Biochemist: The target is a DUF6916 domain-containing protein from Vallitalea guaymasensis.

Target sequence: MVDLSTLSKIDFDTHINTTFNLSKEDTLVDLELIETRDCSTSKIESFSLLFKGPVDTLYPQDTYSLDHEKMGELNILIVPVDKNEKGIYYEAIFTRFKK

Starting minibinder: QSRDEFITKKLDERKEKVLKKLRKKQDEYSPEEIKVFEQQIDNAEKKVLRAYPKGLVKGDVESSFNKMIKYVLQIPDGSAIIFINFQ

Folding the sequences together gives this model.
Amino acid sequence: MVDLSTLSKIDFDTHINTTFNLSKEDTLVDLELIETRDCSTSKIESFSLLFKGPVDTLYPQDTYSLDHEKMGELNILIVPVDKNEKGIYYEAIFTRFKK
Amino acid sequence: QSRDEFITKKLDERKEKVLKKLRKKQDEYSPEEIKVFEQQIDNAEKKVLRAYPKGLVKGDVESSFNKMIKYVLQIPDGSAIIFINFQ
């Protein structure tokens, strides 16, 4: 289990277009990380991740275990934010106050 | 259409209650932190309102909104990493 407090946007940047496996109740689903964005301000360090999943199954807002070949197991809150003919899209946001 | 108006009204009312709670805690935070929390609360409403007509909100809209903002009102001073699905 990876400590999420140690991660930055840069850690995810090298894994754009790779697969994170979502597991829930013995189901394993491929989510592709397709985008990262910097959302920081002067007081807030923040970034977002956008994942694409299958179009035929909606995973509602929740914290899921996402497993990545290089990054390991991440317990991340994701929220469905869009849907089109190519898939259902989920966002995760990391936010911390700067010290 | 009338369902969309009802949903918007429900979320606006819930958002106003959350903002009132935040304003009661104003002395616990800096003005800049308050602005961040207000923006995050507003963004949470917008995200639910965009997702609802697309069929992406399972359950009720107030529950989805509440889950997104629950950490804003209970965040410990200064040190926590916040998972917030706002934008």
């Amino acid at each position: 289990m990876v400590d999420l407090s140690t991660l930055s946007k840069i850690d995810f940047d090298t894994h754009i277009n790779t697969t994170f496996n979502l597991s829930k109740e013995d189901t394993l689903v491929d989510l592709e990380l397709i985008e990262t964005r910097d959302c920081s301000t002067s007081k807030i360090e923040s970034f977002s991740l956008l994942f694409k999943g299958p179009v035929d199954t909606l995973y509602p807002q929740d914290t899921y275990s996402l497993d990545h070949e290089k990054m390991g197991e991440l317990n991340i809150l994701i929220v469905p934010v869009d849907k089109n003919e190519k898939g259902i899209y989920y966002e995760a946001i990391f936010t911390r106050f700067k010290k | 259409q009338s369902r969309d108006e009802f949903i918007t009204k429900k979320l606006d009312e819930r958002k106003e209650k959350v903002l009132k709670k935040l304003r009661k805690k104003q002395d616990e935070y800096s003005p800049e932190e308050i602005k961040v929390f207000e923006q995050q609360i507003d963004n949470a409403e917008k995200k639910v309102l965009r997702a609802y007509p697309k069929g992406l909100v399972k359950g009720d809209v107030e529950s989805s909104f509440n889950k997104m903002i629950k950490y804003v009102l209970q965040i410990p001073d200064g040190s926590a990493i916040i998972f917030i699905n706002f934008q």

Structural biologist: All structures and binding outcomes here are computed predictions, not measurements.

Biochemist: True or false: F37E with Q87M would cost the binder some binding.

Structural biologist: False; predicted binding holds. Binder Phe37, in helix 2, lies against target Phe97, a contact glutamate gives up. Position 87, at the binder's tail, goes from grazing the target to making no lasting contact. The pose shifts, perhaps compensating. The starting design remains the parent, our best so far.

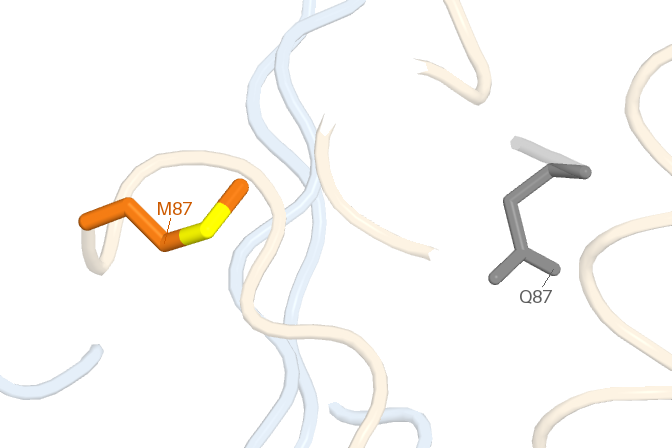
Q87M, with the old binder overlaid on the new pose and no target residue in range; close-ups show old side chains gray, new ones orange and target residues blue. Dashes in these pictures mark polar contacts in a single prediction; the discussion ignores those that don't recur across predictions.

Biochemist: What's A51I likely to do to binding?

Structural biologist: Likely enhance it. Binder Ala51, in helix 2, only brushes target Pro80, whereas isoleucine rests against target Val81 in an adjusted pose. The larger hydrophobic side chain probably fills space that a methyl group cannot. This becomes the parent.

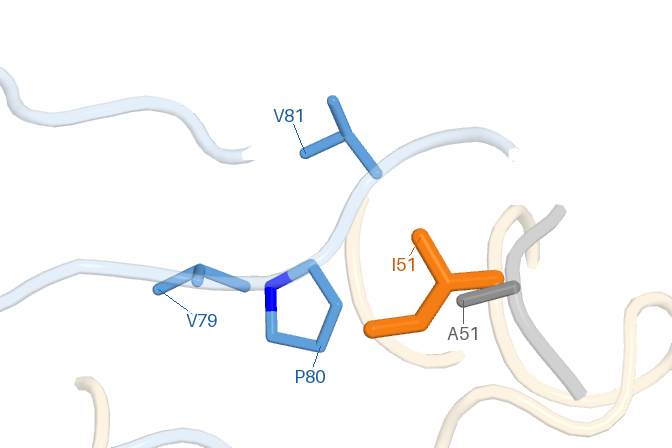
A51I beside target Val79, Pro80 and Val81.

Biochemist: Is binding diminished with E33K and I51L?

Structural biologist: Yes, in the prediction. Both helix 2 positions keep their partners, 33 against target Phe97 and 51 against target Val81. But the pose moves, and binder Lys54 loses its hydrogen bond to the Val81 backbone. Either the charge reversal or leucine's different branching could be responsible. The parent stays.

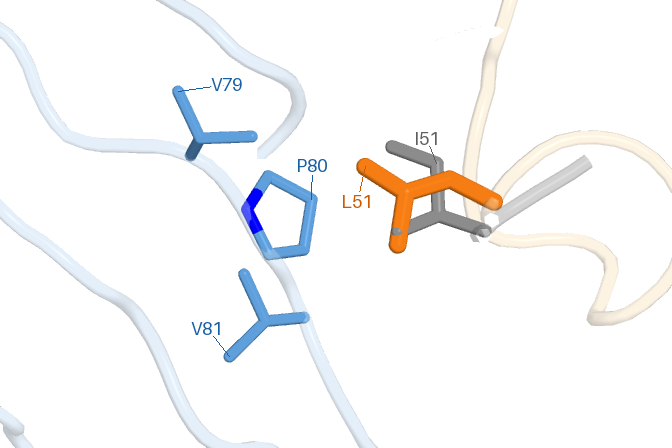
I51L beside target Val79, Pro80 and Val81.

Biochemist: Assess whether P76L damages binding.

Structural biologist: It does; modelled binding suffers. Binder Pro76, in helix 3, sits against Thr95 and Arg96 on a target strand. The binder repositions and leucine finds no stable partner, so in this setting its extra hydrophobic surface seems to go unused. Proline stays.

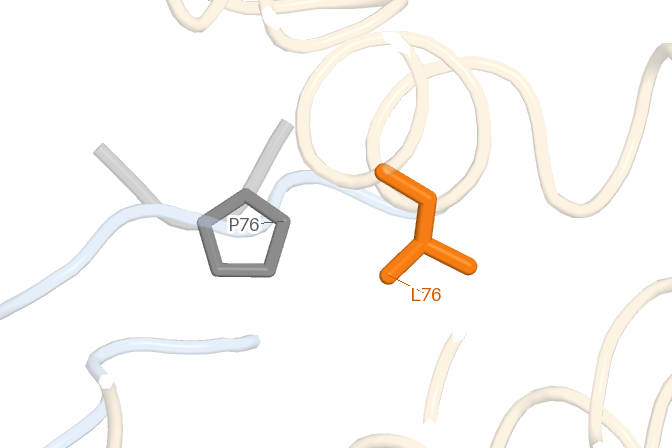
P76L, with the old binder overlaid on the new pose and no target residue in range.

Biochemist: What would you expect from S64N together with P76L?

Structural biologist: Probably weaker binding. Binder Ser64, in helix 3, hydrogen-bonds to target Gln61 through both backbone and side chain; asparagine keeps only the backbone bond. Leucine again loses target Thr95 and Arg96, and in the altered pose binder Lys54 lets go of the target Val81 backbone. P76L is unfavorable alone, so asparagine need not be at fault. Neither is kept.

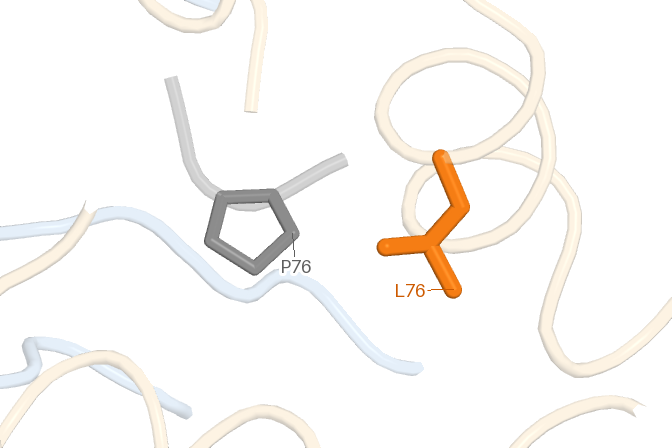
P76L, with the old binder superposed on the new pose and no target residue nearby.

Biochemist: Describe how the variant with V36I and S64N binds compared with the parent.

Structural biologist: About equally, by prediction, despite a shifted pose. In binder helix 2, isoleucine covers target Ile44 and Phe97 as Val36 does, preserving the hydrophobic match. Asn64 again keeps just the backbone bond to target Gln61, suggesting that serine's side-chain bond is dispensable. The parent is unchanged.

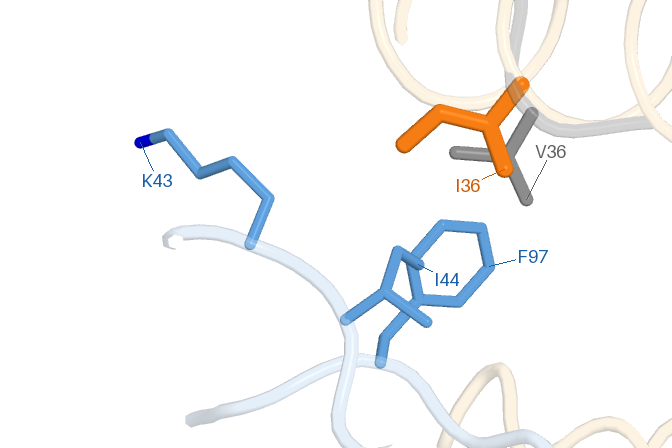
V36I with target Lys43, Ile44 and Phe97.

Biochemist: True or false: E32S with K54Y would cost some binding.

Structural biologist: True, predicted binding falls sharply. In the parent's helix 2, Glu32 leans on target Lys43, while Lys54 bonds to the target Val81 backbone and forms a salt bridge with target Asp82. Uncharged tyrosine cannot supply that bridge, a plausible cause. However, the variant cannot be placed reliably, and E32S may contribute. Both are dropped.

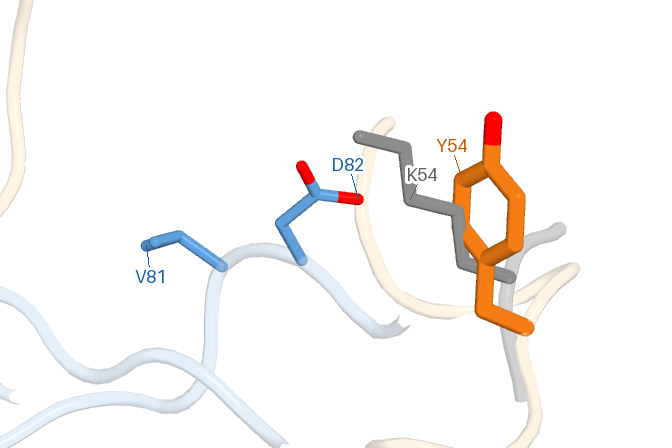
K54Y near target Val81 and Asp82.

Biochemist: What are P76L and D77T likely to do together?

Structural biologist: Likely enhance binding. The pose changes, and binder Leu76 now meets target Thr95 and Arg96, as proline does, plus Phe97. Binder Asp77 only skims target Ser5 and Arg96, and threonine has no persistent contact. Since P76L alone is unfavorable in the same parent, D77T makes the difference, perhaps by letting the end of helix 3 settle with leucine facing the target. The pair goes into the parent.

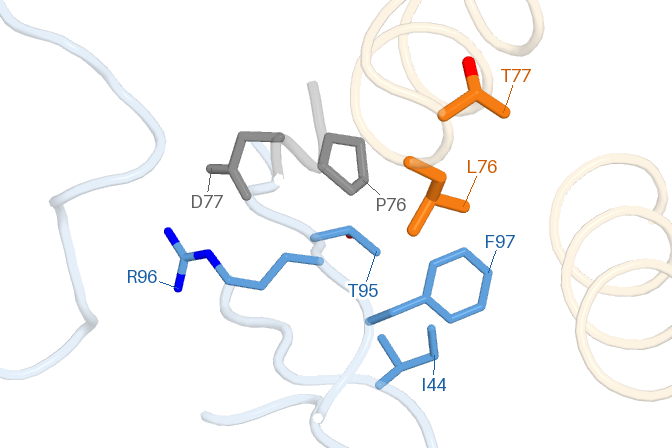
P76L and D77T with target Ile44, Thr95, Arg96 and Phe97, the old binder overlaid on the new pose.

Biochemist: Is binding diminished in the K54R variant?

Structural biologist: Yes, greatly, according to the prediction. Binder Arg54 keeps the salt bridge to target Asp82 but loses the hydrogen bond to the target Val81 backbone. The binder moves: its Tyr71 gains contact with target Val79, but its Ser64 and Met68 both lose target Gln61. Positive charge is apparently insufficient; lysine's smaller tip may be what fits both partners. Lysine stays.

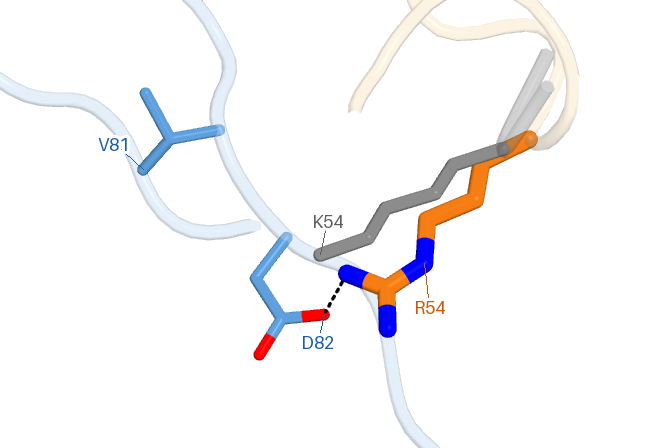
K54R near target Val81 and Asp82.

Biochemist: Assess whether K54T with L56K damages binding.

Structural biologist: It does; predicted binding suffers heavily, and no dependable pose emerges. Threonine is short and neutral, unsuited to the bonds binder Lys54 makes with target Val81 and Asp82. Binder Leu56, in the following loop, lies over target Pro80, Val81 and Asp82, a partly hydrophobic surface where lysine's charge may be unwelcome. Either could explain the loss, and neither is kept.

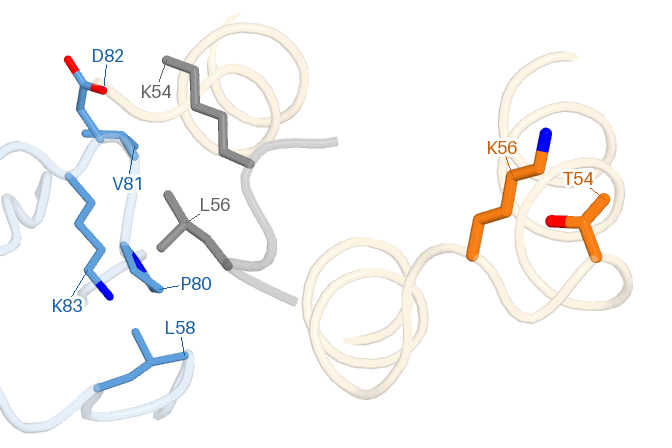
L56K and K54T overlaid on the parent's pose, with target Leu58, Pro80, Val81, Asp82 and Lys83.

Biochemist: What would you expect V36S and L76F to do?

Structural biologist: Probably weaken binding a great deal. Small, polar serine at binder position 36 still touches target Phe97 but loses Ile44. In the shifted pose, binder Phe76 keeps none of leucine's contacts with target Thr95, Arg96 and Phe97. Both changes thin the packing around Phe97, so I can't apportion the loss. The parent stands.

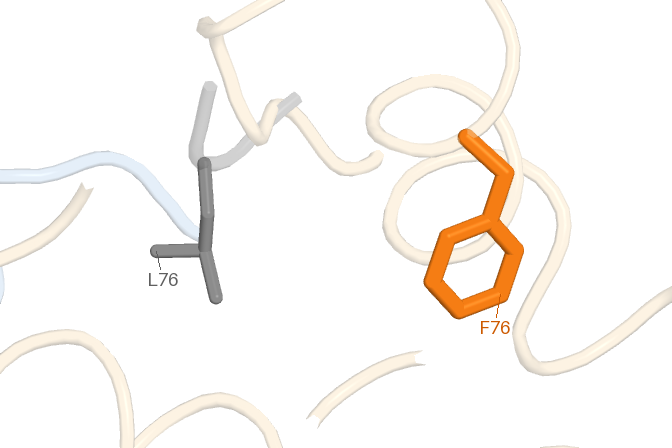
L76F, with the old binder overlaid on the new pose and no target residue in range.

Biochemist: Describe how the variant with G55I and Y71I compares with the parent.

Structural biologist: It is predicted to bind far more weakly, with no trustworthy placement. Binder Gly55, in a loop, hardly reaches target Leu58, but may allow a backbone turn that isoleucine resists. Binder Tyr71, in helix 3, rests on target Leu77, and isoleucine lacks its reach and hydroxyl. Both explanations are tentative, and both changes are discarded.

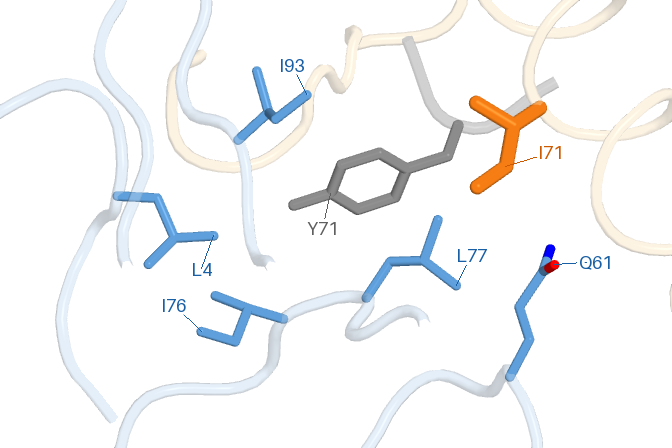
Y71I overlaid on the parent's pose, with target Leu4, Gln61, Ile76, Leu77 and Ile93.

Biochemist: True or false: K67Q with V72S would cost some binding.

Structural biologist: False; it gains predicted binding. In binder helix 3, Lys67 only grazes target Gln61 and Leu77. Glutamine fits against both and hydrogen-bonds to target Gln61 and Asp62, plausibly because its amide can both donate and accept. Binder Lys47 also gains contact with target Val79. Position 72 has no sustained contact either way, so glutamine is the likelier contributor, though it isn't tested alone. Both join the parent.

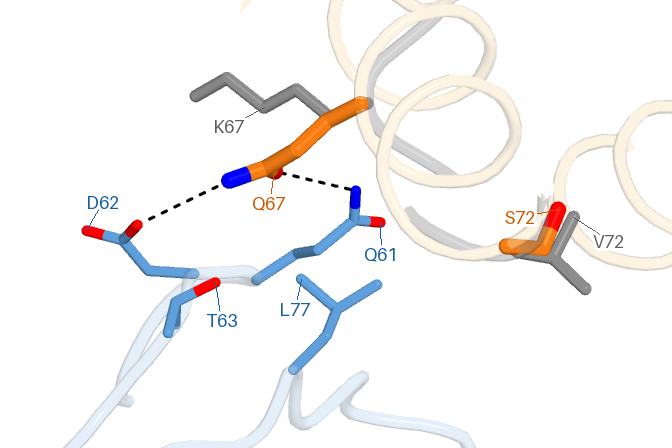
K67Q and V72S with target Gln61, Asp62, Thr63 and Leu77.

Biochemist: What are S64N and I75M likely to do?

Structural biologist: Likely enhance binding. Binder Ile75, in helix 3, scarcely meets target Thr95, while the longer, flexible methionine settles against target Phe94 and Thr95. Binder Asn64 keeps the backbone bond to target Gln61 and trades the side-chain bond for packing, as binder Gln67 stops packing there. The earlier asparagine variants show no gain, which points toward methionine without proving it. Both are carried forward.

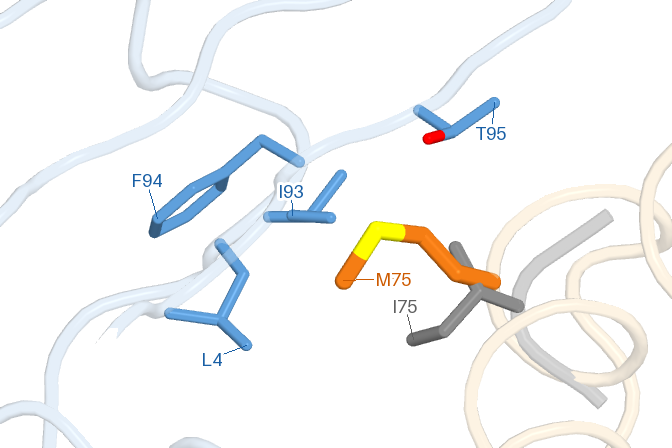
I75M with target Leu4, Ile93, Phe94 and Thr95.

Biochemist: Is binding diminished with E33Q and N85D?

Structural biologist: No, it is predicted to stay about level. Binder Gln33 lies against target Phe97 just as glutamate does, so that contact seems not to need the charge. Binder position 85, in the tail, has no regular partner before or after. The parent stays.

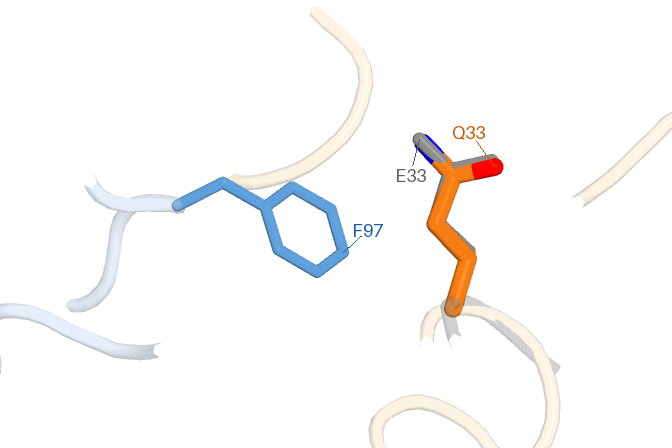
E33Q beside target Phe97.

Biochemist: Assess whether K47H with I51F damages binding.

Structural biologist: It does, severely, in the model. In helix 2, binder His47 still touches target Val79, but this shorter, mostly neutral residue loses lysine's salt bridge to target Glu91. Binder Phe51 still meets target Val81. Farther off, binder Tyr71 loses its packing against target Ile76 and its hydrogen bond to the Leu77 backbone, and binder Met75 loses target Thr95. The missing charge or the bulkier ring might unsettle helix 3. Neither is kept.

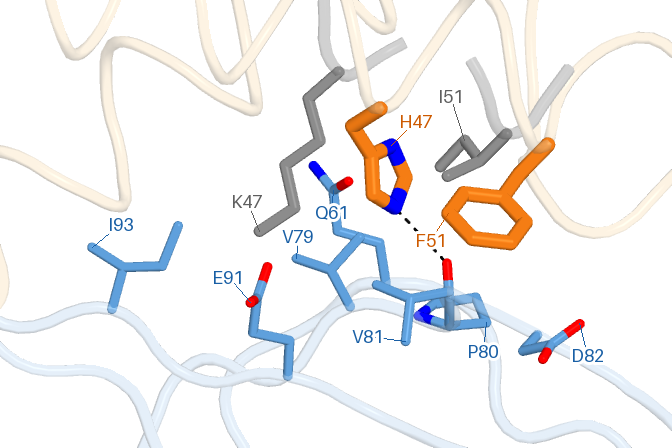
K47H and I51F with target Gln61, Val79, Pro80, Val81, Asp82, Glu91 and Ile93.

Biochemist: What would you expect E5A to do, if anything?

Structural biologist: Probably nothing to binding. Binder position 5, in helix 1, does not engage the target as either glutamate or alanine, so no interface contact is at stake. The parent is retained.

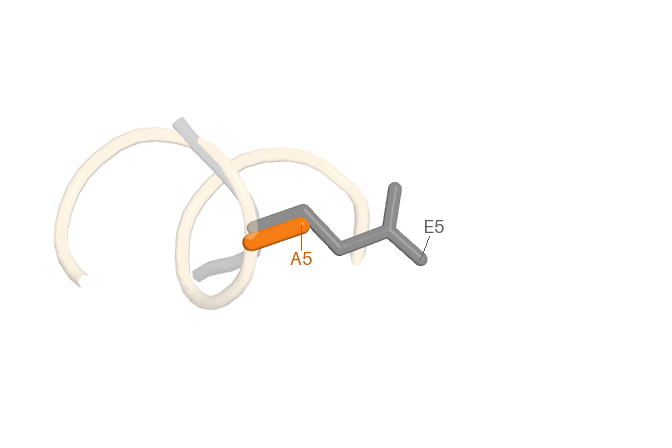
E5A, with no target residue close enough to show.

Biochemist: Describe how the variant with V36F and M68S compares with the parent.

Structural biologist: Its predicted binding is much weaker. Binder Phe36 keeps target Ile44 but swaps Phe97 for Thr95. In helix 3, binder Ser68 hydrogen-bonds to target Gln61 but gives up methionine's packing against Gln61 and Val79. Binder Tyr71 again loses target Ile76 and the Leu77 backbone bond, and binder Met75 loses Thr95. Crowding at 36 or a gap at 68 could be the cause. The parent stays.

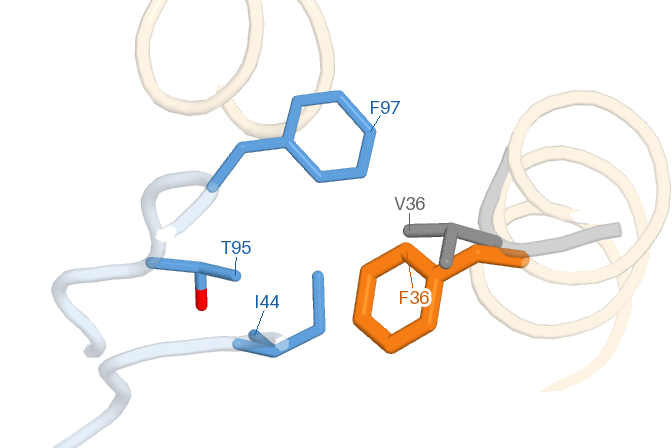
V36F with target Ile44, Thr95 and Phe97.

Biochemist: Which design is best overall?

Structural biologist: The one carrying A51I, S64N, K67Q, V72S, I75M, P76L and D77T. It has a confidently modelled interface and is predicted to bind far better than the start.

Final sequence: QSRDEFITKKLDERKEKVLKKLRKKQDEYSPEEIKVFEQQIDNAEKKVLRIYPKGLVKGDVESNFNQMIKYSLQMLTGSAIIFINFQ

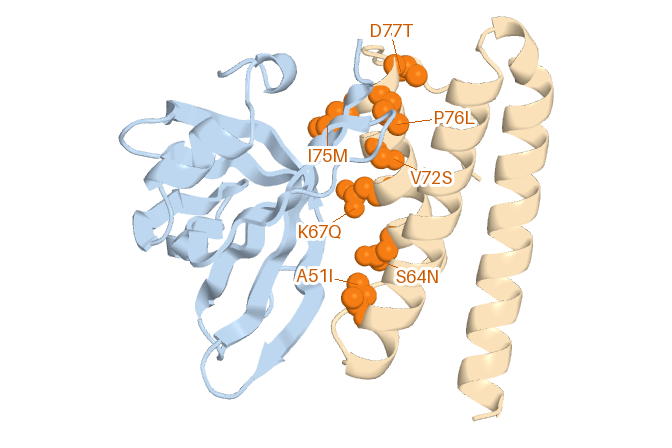
The final complex, with the target pale blue, the binder pale orange and side chains that differ from the start as orange spheres.

Biochemist: What does this target want from a binder?

Structural biologist: The predictions favor medium-sized hydrophobic side chains along its strands: binder Ile51 on target Val81, valine or isoleucine at 36 on Ile44 and Phe97, Leu56 over Pro80 and Val81, Met68 on Val79, and Met75 on Phe94 and Thr95. Binder Leu76 extends this to target Phe97, but is favored only alongside Thr77.

They also favor well-placed polar partners: binder Lys54 for target Asp82 and the Val81 backbone, Lys47 for Glu91, Gln67 for Gln61 and Asp62, and Tyr71 for the Leu77 backbone. Binder position 64 bonds to target Gln61 as serine or asparagine, while binder positions 5, 85 and 87 look tolerant.

The clearest thing to avoid is replacing binder Lys54, even with arginine. With less certainty, because these changes come in pairs, the predictions disfavor phenylalanine at binder positions 36, 51 or 76, serine at 36 or 68, and giving up Lys47, Gly55, Leu56 or Tyr71.